Designing a nanobody against a PaaI family thioesterase

The target was a PaaI family thioesterase from Chloroflexota: MLRGMERHERTAQARFLDVNPFHRLLGVELLEQSPGHARLRLPAREELRGGVAGSLHGGVLSALADVACLAALQGLFDGRGRPAGTAELNISYLRPALGASIIAEARVLKHGRTLAVVDVDITDPDGRLVAKSRVSYAFRPA

The starting nanobody, numbered sequentially along its chain, was: DVQLQASGGGSVQAGGSLRLSCVASQNIDIFKDLGWYRQVPGSQRERVALIGWFYIKYAGSVEGRFTISRDNAKNSIYLQMNNLKPEDSAVYYCRAKGRGSYWGQGTQVTVSS

A model of the two together, with the target as the first chain:
């Protein structure tokens, strides 16, 4: 029976996927998470490709950026504001995502009372920047 | 203040199942996490399960047997407890964590051999 890494990976993935059905649909894997930071992996399944040249669809990259934003903000929720959702997402597509997976790394730049600003880098397995996103996330009074 | 009401406790034989519920007096999406704790007389409360926006955590002794879930529309969290063992007997408390902690009243779970 597999013990260490595979069991740990399944537990982390189950915890992540059990919380949000859209994350389960995408197949997002949580690699690291701390207050204001997160790193996610997205395996490149055929259902997520655009069909031409085999790259991942740009909409998938923007979805991953949005998910990574939430993952980075999770540890900063403290009851002072009610999460209200993504207010704006900007993304630049810089390289085709042709590899077996992509990595999103999100860093919170500002966590204000009504707005958080999160920076997201999406890279291929070789560390090359595939997309760059800025996400604004809104809070309402509790 | 947030008020939490826990329910669903009872007596079952080992191997049985119970489902606990905890209803909050306001939206639960504002909390960093919510969870279930348990306590036997003479001991500190121990964490059983947590659920946040992006994570679920379980105590090692209950992983694989217990499932925490949430329903934001009903301001509720649940604990499905399967394959119960006598050592799971305790008073179970729900908790909402924000800037401070809000605790529900306990609900007794008793598992007999």
């Amino acid at each position: 029976m597999l013990r260490g890494m595979e069991r740990h990976e399944r537990t982390a993935q189950a915890r992540f996927l059990d919380v949000n059905p859209f994350h389960r649909l995408l197949g997002v894997e949580l690699l690291e998470q701390s207050p204001g930071h997160a790193r996610l992996r997205l395996p490149a399944r055929e259902e997520l490709r655009g069909g031409v040249a085999g790259s991942l669809h740009g909409g998938v990259l923007s979805a991953l950026a949005d998910v990574a934003c939430l993952a980075a903000l999770q540890g900063l929720f403290d009851g002072r504001g009610r999460p209200a959702g993504t207010a704006e997402l900007n993304i630049s597509y810089l390289r085709p995502a042709l590899g077996a997976s992509i990595i999103a790394e999100a860093r919170v730049l500002k966590h204000g009372r009504t707005l958080a600003v999160v920076d997201v880098d999406i890279t291929d397995p070789d560390g090359r920047l595939v997309a760059k996103s800025r996400v604004s996330y809104a809070f309402r009074p509790a | 203040d947030v008020q939490l009401q826990a329910s669903g406790g009872g007596s079952v034989q080992a191997g049985g199942s119970l489902r606990l519920s905890c209803v909050a007096s306001q939206n639960i999406d504002i909390f960093k996490d919510l969870g279930w704790y348990r306590q036997v007389p003479g001991s500190q409360r121990e964490r059983v399960a947590l659920i946040g926006w992006f994570y679920i955590k379980y105590a090692g002794s209950v992983e694989g047997r217990f499932t925490i879930s949430r329903d934001n529309a009903k301001n509720s969290i649940y604990l499905q407890m399967n394959n119960l063992k006598p050592e799971d007997s305790a008073v179970y408390y729900c908790r909402a964590k924000g800037r401070g902690s809000y605790w529900g009243q306990g609900t007794q779970v008793t598992v007999s051999s």

All structures and binding effects described here were computed, not measured.

We began with I56Y and Y58D in the binder's CDR2, where I56 rested against the target's D18 and V19, and Y58 grazed its R15. Basically, the pair pushed predicted binding downward. The candidate had no reliable placement, though an aspartate near R15 might have looked attractive on charge alone.

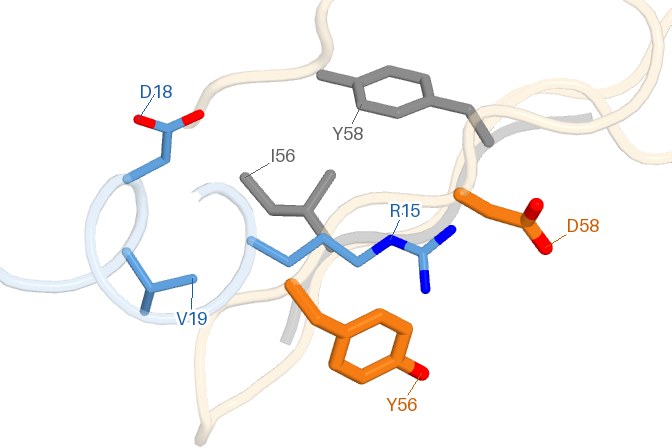
I56Y and Y58D overlaid on the parent's pose near target R15, D18 and V19, with old side chains gray, new ones orange and target residues blue. Each close-up shows one of several predicted models, with close polar atoms joined by dashes; the text goes by what most predictions agree on, which may be fewer bonds.

Next came K57Q in CDR2 and R99K in CDR3. K57 brushed the target's R15, while R99 lay against its D78 and R80 and shared a backbone hydrogen bond with D78. This variant showed reduced predicted binding. Its position was uncertain, and the old contacts offered no clear explanation.

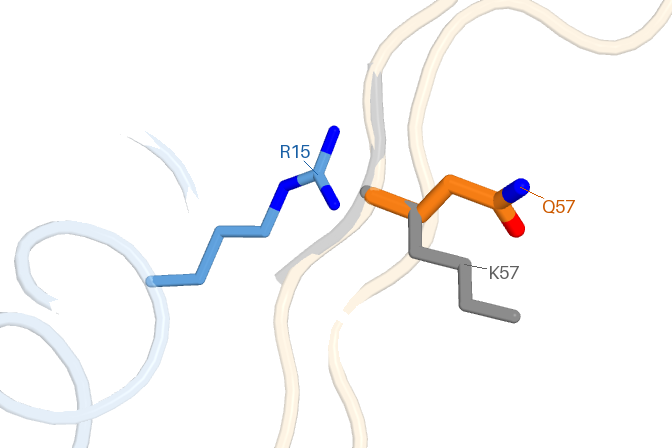
K57Q overlaid on the parent's pose beside target R15.

Then we tried G52V and F54E in CDR2. G52 just reached the target's V19 and Q74. F54 nestled among its F16, H23, V67, L70 and A71, and also met Q74 through packing and a backbone hydrogen bond. The prediction: binding deteriorated versus the parent sequence. No dependable pose emerged, and burying a charge in that largely hydrophobic patch was plausibly costly.

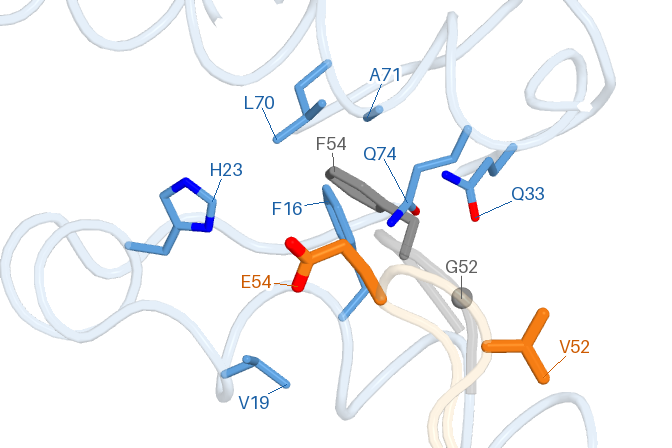
F54E and G52V with target F16, H23, L70, A71 and Q74.

Another candidate combined G52Q and F54L, at those same sites, with I30Q and G98Y. In CDR1, I30 packed against the target's G79 and R82, with a backbone hydrogen bond to G79; in CDR3, G98 skimmed D78. The outcome was a predicted loss of binding. With no settled structure, we could not single out one mutation.

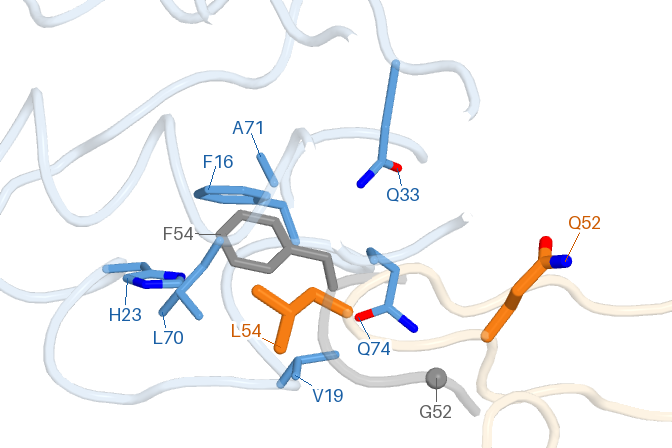
F54L and G52Q overlaid on the parent's pose near target F16, L70, A71 and Q74.

I30V, K32R, F54Y and I56V followed. K32, in CDR1, leaned on the target's helix at G75 and made a backbone hydrogen bond with Q74; the others met the G79 loop, the hydrophobic patch and V19, respectively. With these mutations, the modelled complex seemed more loosely bound. Its geometry was unresolved, although tyrosine's hydroxyl may have suited the patch poorly.

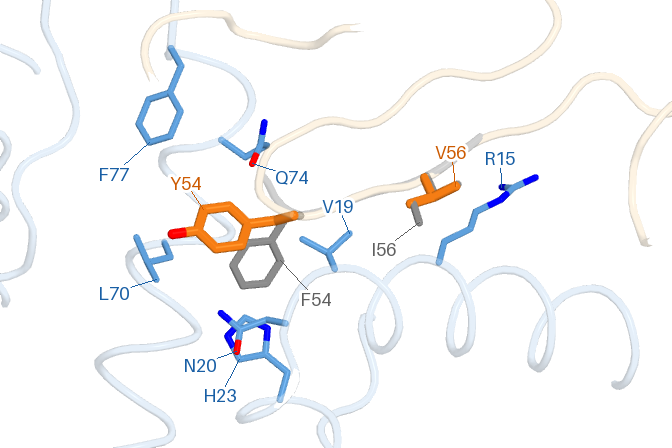
F54Y and I56V overlaid on the parent's pose near target V19, H23, L70 and Q74.

We then tested D29V, K32Q, G52H and K57D. D29, in CDR1, formed a salt bridge with the target's R82, K32 met Q74 and G75, and G52 and K57 made only glancing contacts. Adding these mutations was expected to make binding weaker. The candidate found no convincing pose. Valine could not keep the salt bridge, which may have contributed.

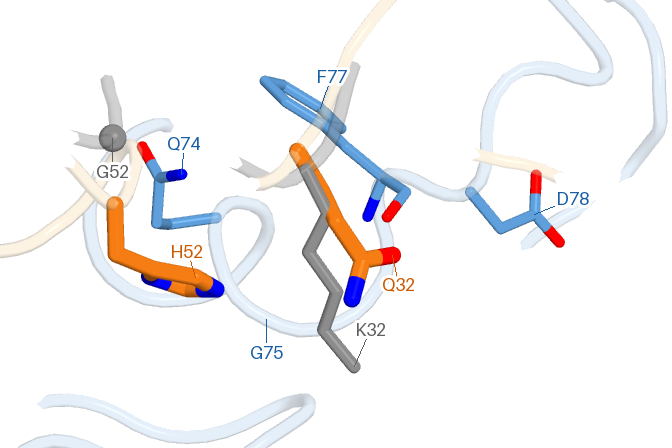
K32Q and G52H overlaid on the parent's pose near target Q74, G75, F77 and D78.

G52Y and Y55Q altered CDR2 residues that both faced the target's Q74, G52 faintly and Y55 by packing against it. Basically, they pushed computed binding downward. The placement was unreliable, but a ring replacing glycine could have crowded the loop.

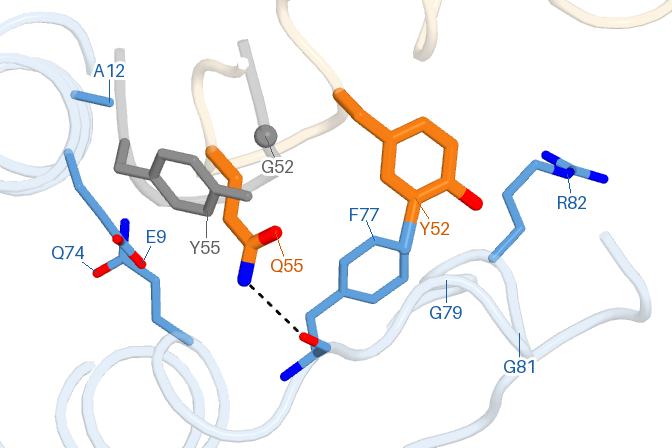
Y55Q and G52Y with target Q74, F77, G79 and R82.

G52D and F54Y revisited the glycine near the target's V19 and the phenylalanine against L70 and A71. The variant showed reduced binding in the prediction. It could not be positioned with confidence; both mutations brought polar groups toward a mostly nonpolar surface, a possible penalty.

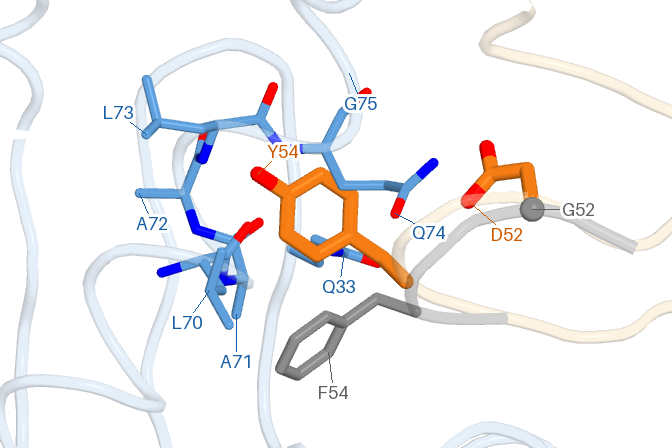
F54Y and G52D overlaid on the parent's pose near target L70, A71 and Q74.

F54Q and K57T replaced the ring in the target's hydrophobic patch and the lysine at the edge of R15. Our computed result: binding deteriorated relative to the parent sequence. The pose was again doubtful. Glutamine carried no charge, so simple polarity may have been unwelcome there too.

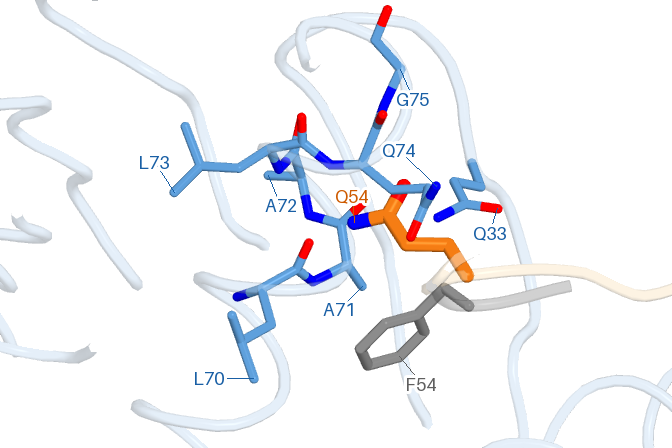
F54Q overlaid on the parent's pose near target L70, A71 and Q74.

Next we combined I30L, F54Y, Y58L and G98L. I30 had packed against the target's G79 and R82, F54 had filled the patch, and Y58 and G98 had brushed R15 and D78, respectively. The predicted outcome was a loss of binding. No trustworthy pose resulted. F54Y had now recurred in several weaker candidates, though never alone.

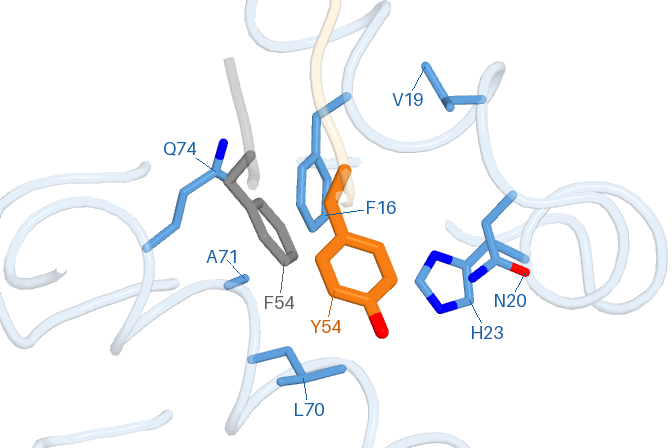
F54Y with target F16, H23, L70, A71 and Q74.

I56V and K57G shortened CDR2 side chains facing the target's loop, at D18 and V19 for I56 and at R15 for K57. With them, the complex seemed more loosely bound in the model. Its arrangement was uncertain; reduced packing or a floppier CDR2 could have been responsible.

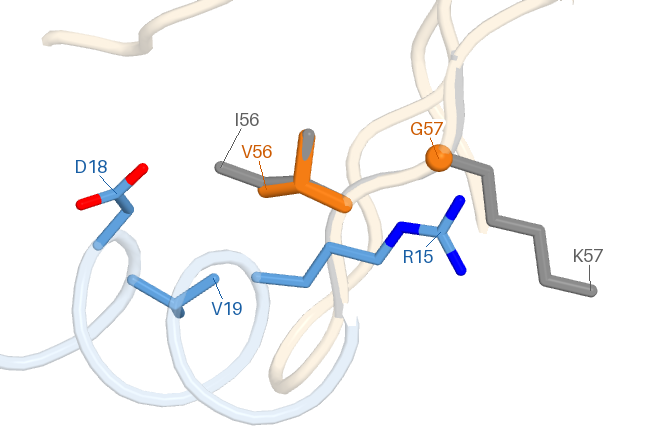
I56V and K57G overlaid on the parent's pose near target R15, D18 and V19.

Then came K32R, G52A, F54L and Y55W. All four original residues reached the target's Q74, with K32 also against G75 and F54 in the hydrophobic patch. Adding this set was expected to make binding tighter, and it became the parent sequence. R32 kept lysine's contacts, and A52 lightly touched L17 and Q74. L54 packed against F16, L70 and A71 and formed a backbone hydrogen bond with L17. W55 lay on the strand residue L30 and hydrogen-bonded to Q33.

Perhaps alanine fitted where larger replacements had not, while tryptophan offered both a broad ring and a hydrogen-bond donor. K32R and F54L had each appeared in weaker candidates, however, so the credit belonged to the combination.

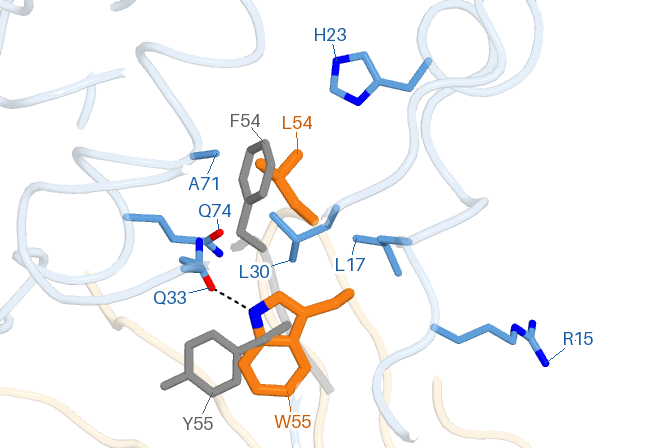
F54L and Y55W with target L17, L30, Q33, A71 and Q74.

On this new parent we tried W55V and I56W. W55 met the target's L30 and Q33, and I56 now rested on L17 with a backbone hydrogen bond to R15. Basically, moving the tryptophan along pushed predicted binding downward. No firm pose emerged. Valine could not supply the side-chain bond to Q33, and position 56 may have lacked room for a ring.

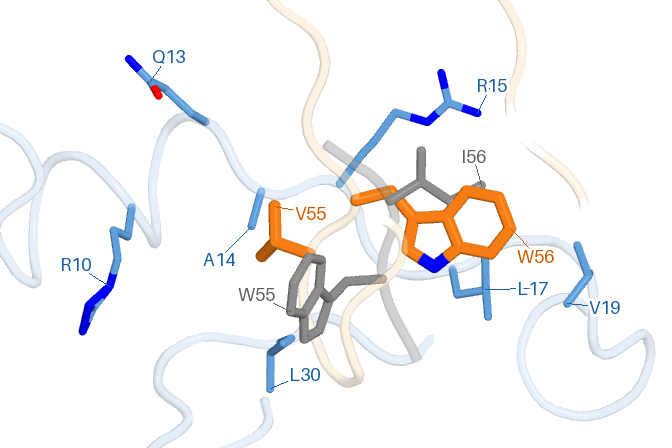
I56W and W55V overlaid on the parent's pose near target R15, L17 and L30.

I30V and W53I came next. I30 packed against the target's G79, R82 and A142, with its backbone bonded to G79, while W53 in CDR2 lay on L70 and Q74. This variant showed greatly improved predicted binding and became the parent sequence. V30 retained those contacts and added G81; I53 touched the same residues as the tryptophan. Smaller branched side chains may have let the loops sit closer, but the contacts hardly explained so large a gain, and neither mutation was tested alone.

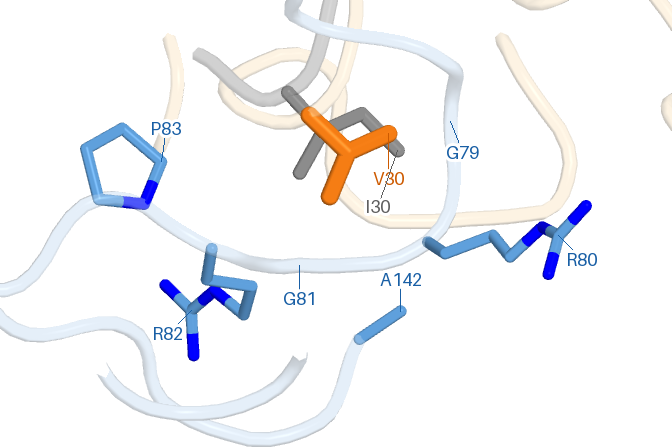
I30V with target G79, G81, R82 and A142.

We then made W55Y and R99K. In this parent, W55 hydrogen-bonded to the target's Q33 and Q74, and R99 packed against D78 with a backbone bond to it, close to the like-charged R80. The model's verdict: binding deteriorated sharply. Y55 lost both hydrogen bonds and rested on F16, while K99 kept only the backbone bond. New contacts between L54 and the target's L17 apparently did not compensate, suggesting that tryptophan's bonds, arginine's packing or both mattered.

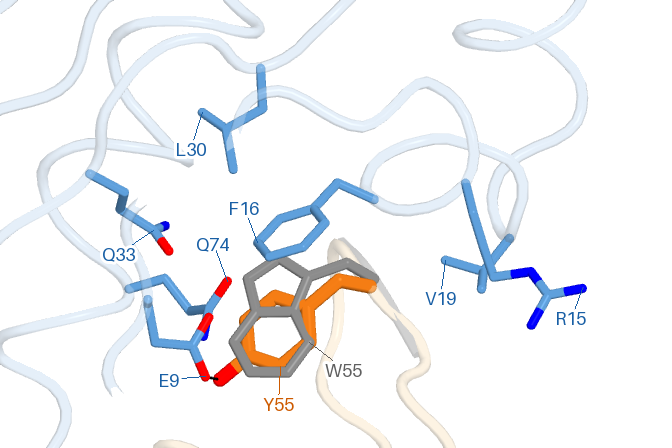
W55Y with target F16, L30, Q33 and Q74.

Another candidate carried N27R and D33S in CDR1 with R95L and R99K in CDR3. N27 leaned on the target's R82, D33 sat near the like-charged E9, R95 had no lasting contact, and R99 held D78. The outcome was a large loss of predicted binding. S33 and L95 made no stable contacts, and K99 still held D78. R27 packed against R82 and A142, but placed a positive charge beside R82. That repulsion may explain why D29 lost its salt bridge and its packing on P83. R32 also stopped packing against the target's Q74.

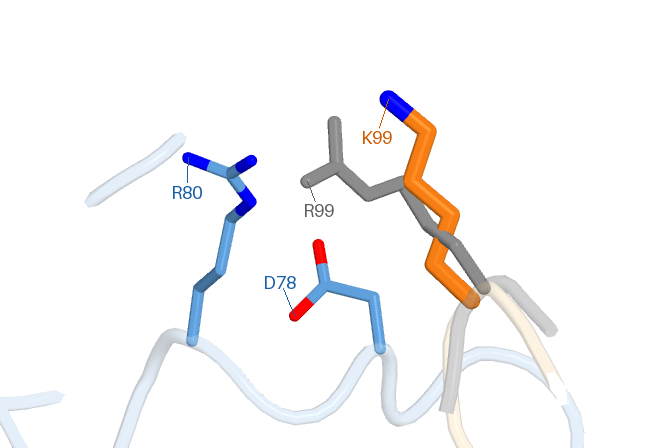
R99K with target D78 and R80.

N27L, L54N, G98K and R99G followed. N27 touched the target's R82, L54 covered L70 and A71, G98 skimmed F77 through G79, and R99 lay on D78. With these mutations, the modelled complex seemed far more loosely bound. It had no credible pose. A polar residue at 54 and the removal of arginine's side chain were both plausible causes.

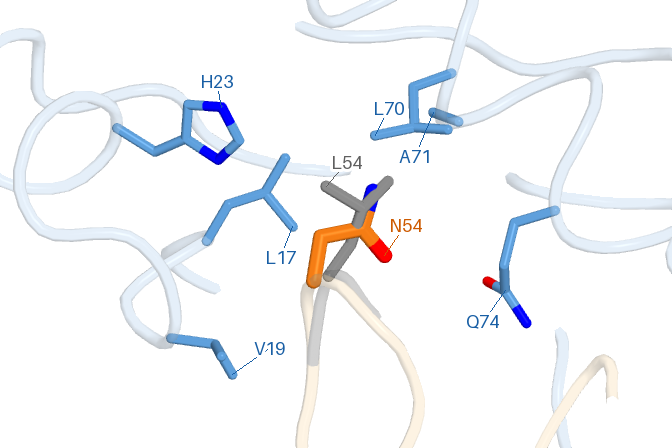
L54N overlaid on the parent's pose near target H23, L70, A71 and Q74.

We also tested R32S, D33E, K97R and R99K. R32 engaged the target's Q74 and G75, D33 neighbored E9, K97 in CDR3 formed a salt bridge with E6, and R99 held D78. Adding these mutations was expected to make binding much weaker. S32 touched G75 and F77 but lost Q74, E33 had no persistent contact, R97 lost the salt bridge and merely grazed F77, and K99 scarcely reached D78. I53 shifted from L70 and Q74 to F77, and W55 lost its Q74 bond, although L54 gained contacts with F16 and Q74. Keeping the charges at 97 and 99 apparently did not preserve the fit.

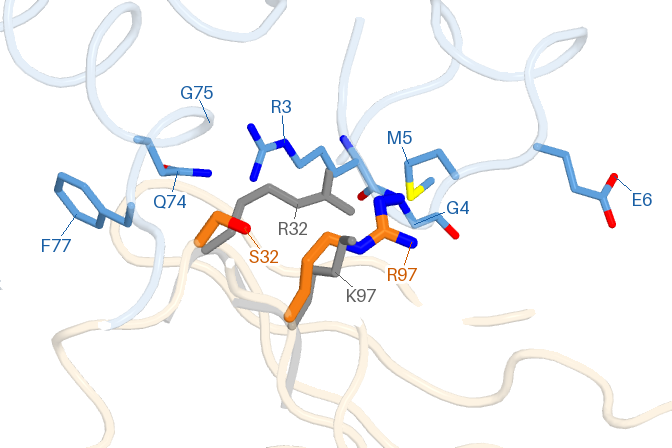
R32S and K97R with target E6, Q74, G75 and F77.

The best design overall carried K32R, G52A, F54L and Y55W together with I30V and W53I. Its predicted binding was far better than the start's, with moderate confidence in the interface. Its sequence was: DVQLQASGGGSVQAGGSLRLSCVASQNIDVFRDLGWYRQVPGSQRERVALIAILWIKYAGSVEGRFTISRDNAKNSIYLQMNNLKPEDSAVYYCRAKGRGSYWGQGTQVTVSS

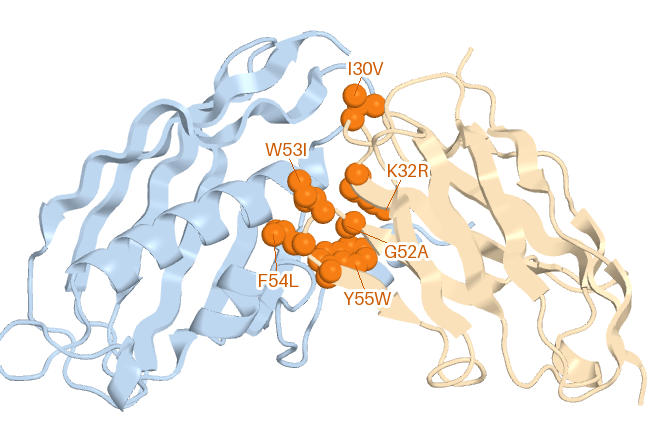
The final complex, with the target pale blue, the binder pale orange and side chains differing from the start as orange spheres.

So what did this target want? The predictions favored compact hydrophobic side chains, I53 and L54, against its helix around L70, with the binder's R32 at Q74 and G75, W55 hydrogen-bonding to Q33 and Q74, and I56 on V19. Along the target's loop and following strand, they favored a small branched V30 bonded through its backbone to G79, an acidic D29 paired with R82, and R99 on D78. The binder's K97 added a salt bridge to E6.

The predictions disfavored candidates with anything larger than alanine at binder position 52, polar groups at 54, a positive charge at 27, or replacements for W55 or R99. Because every candidate carried several mutations, these preferences remained inferences from combinations.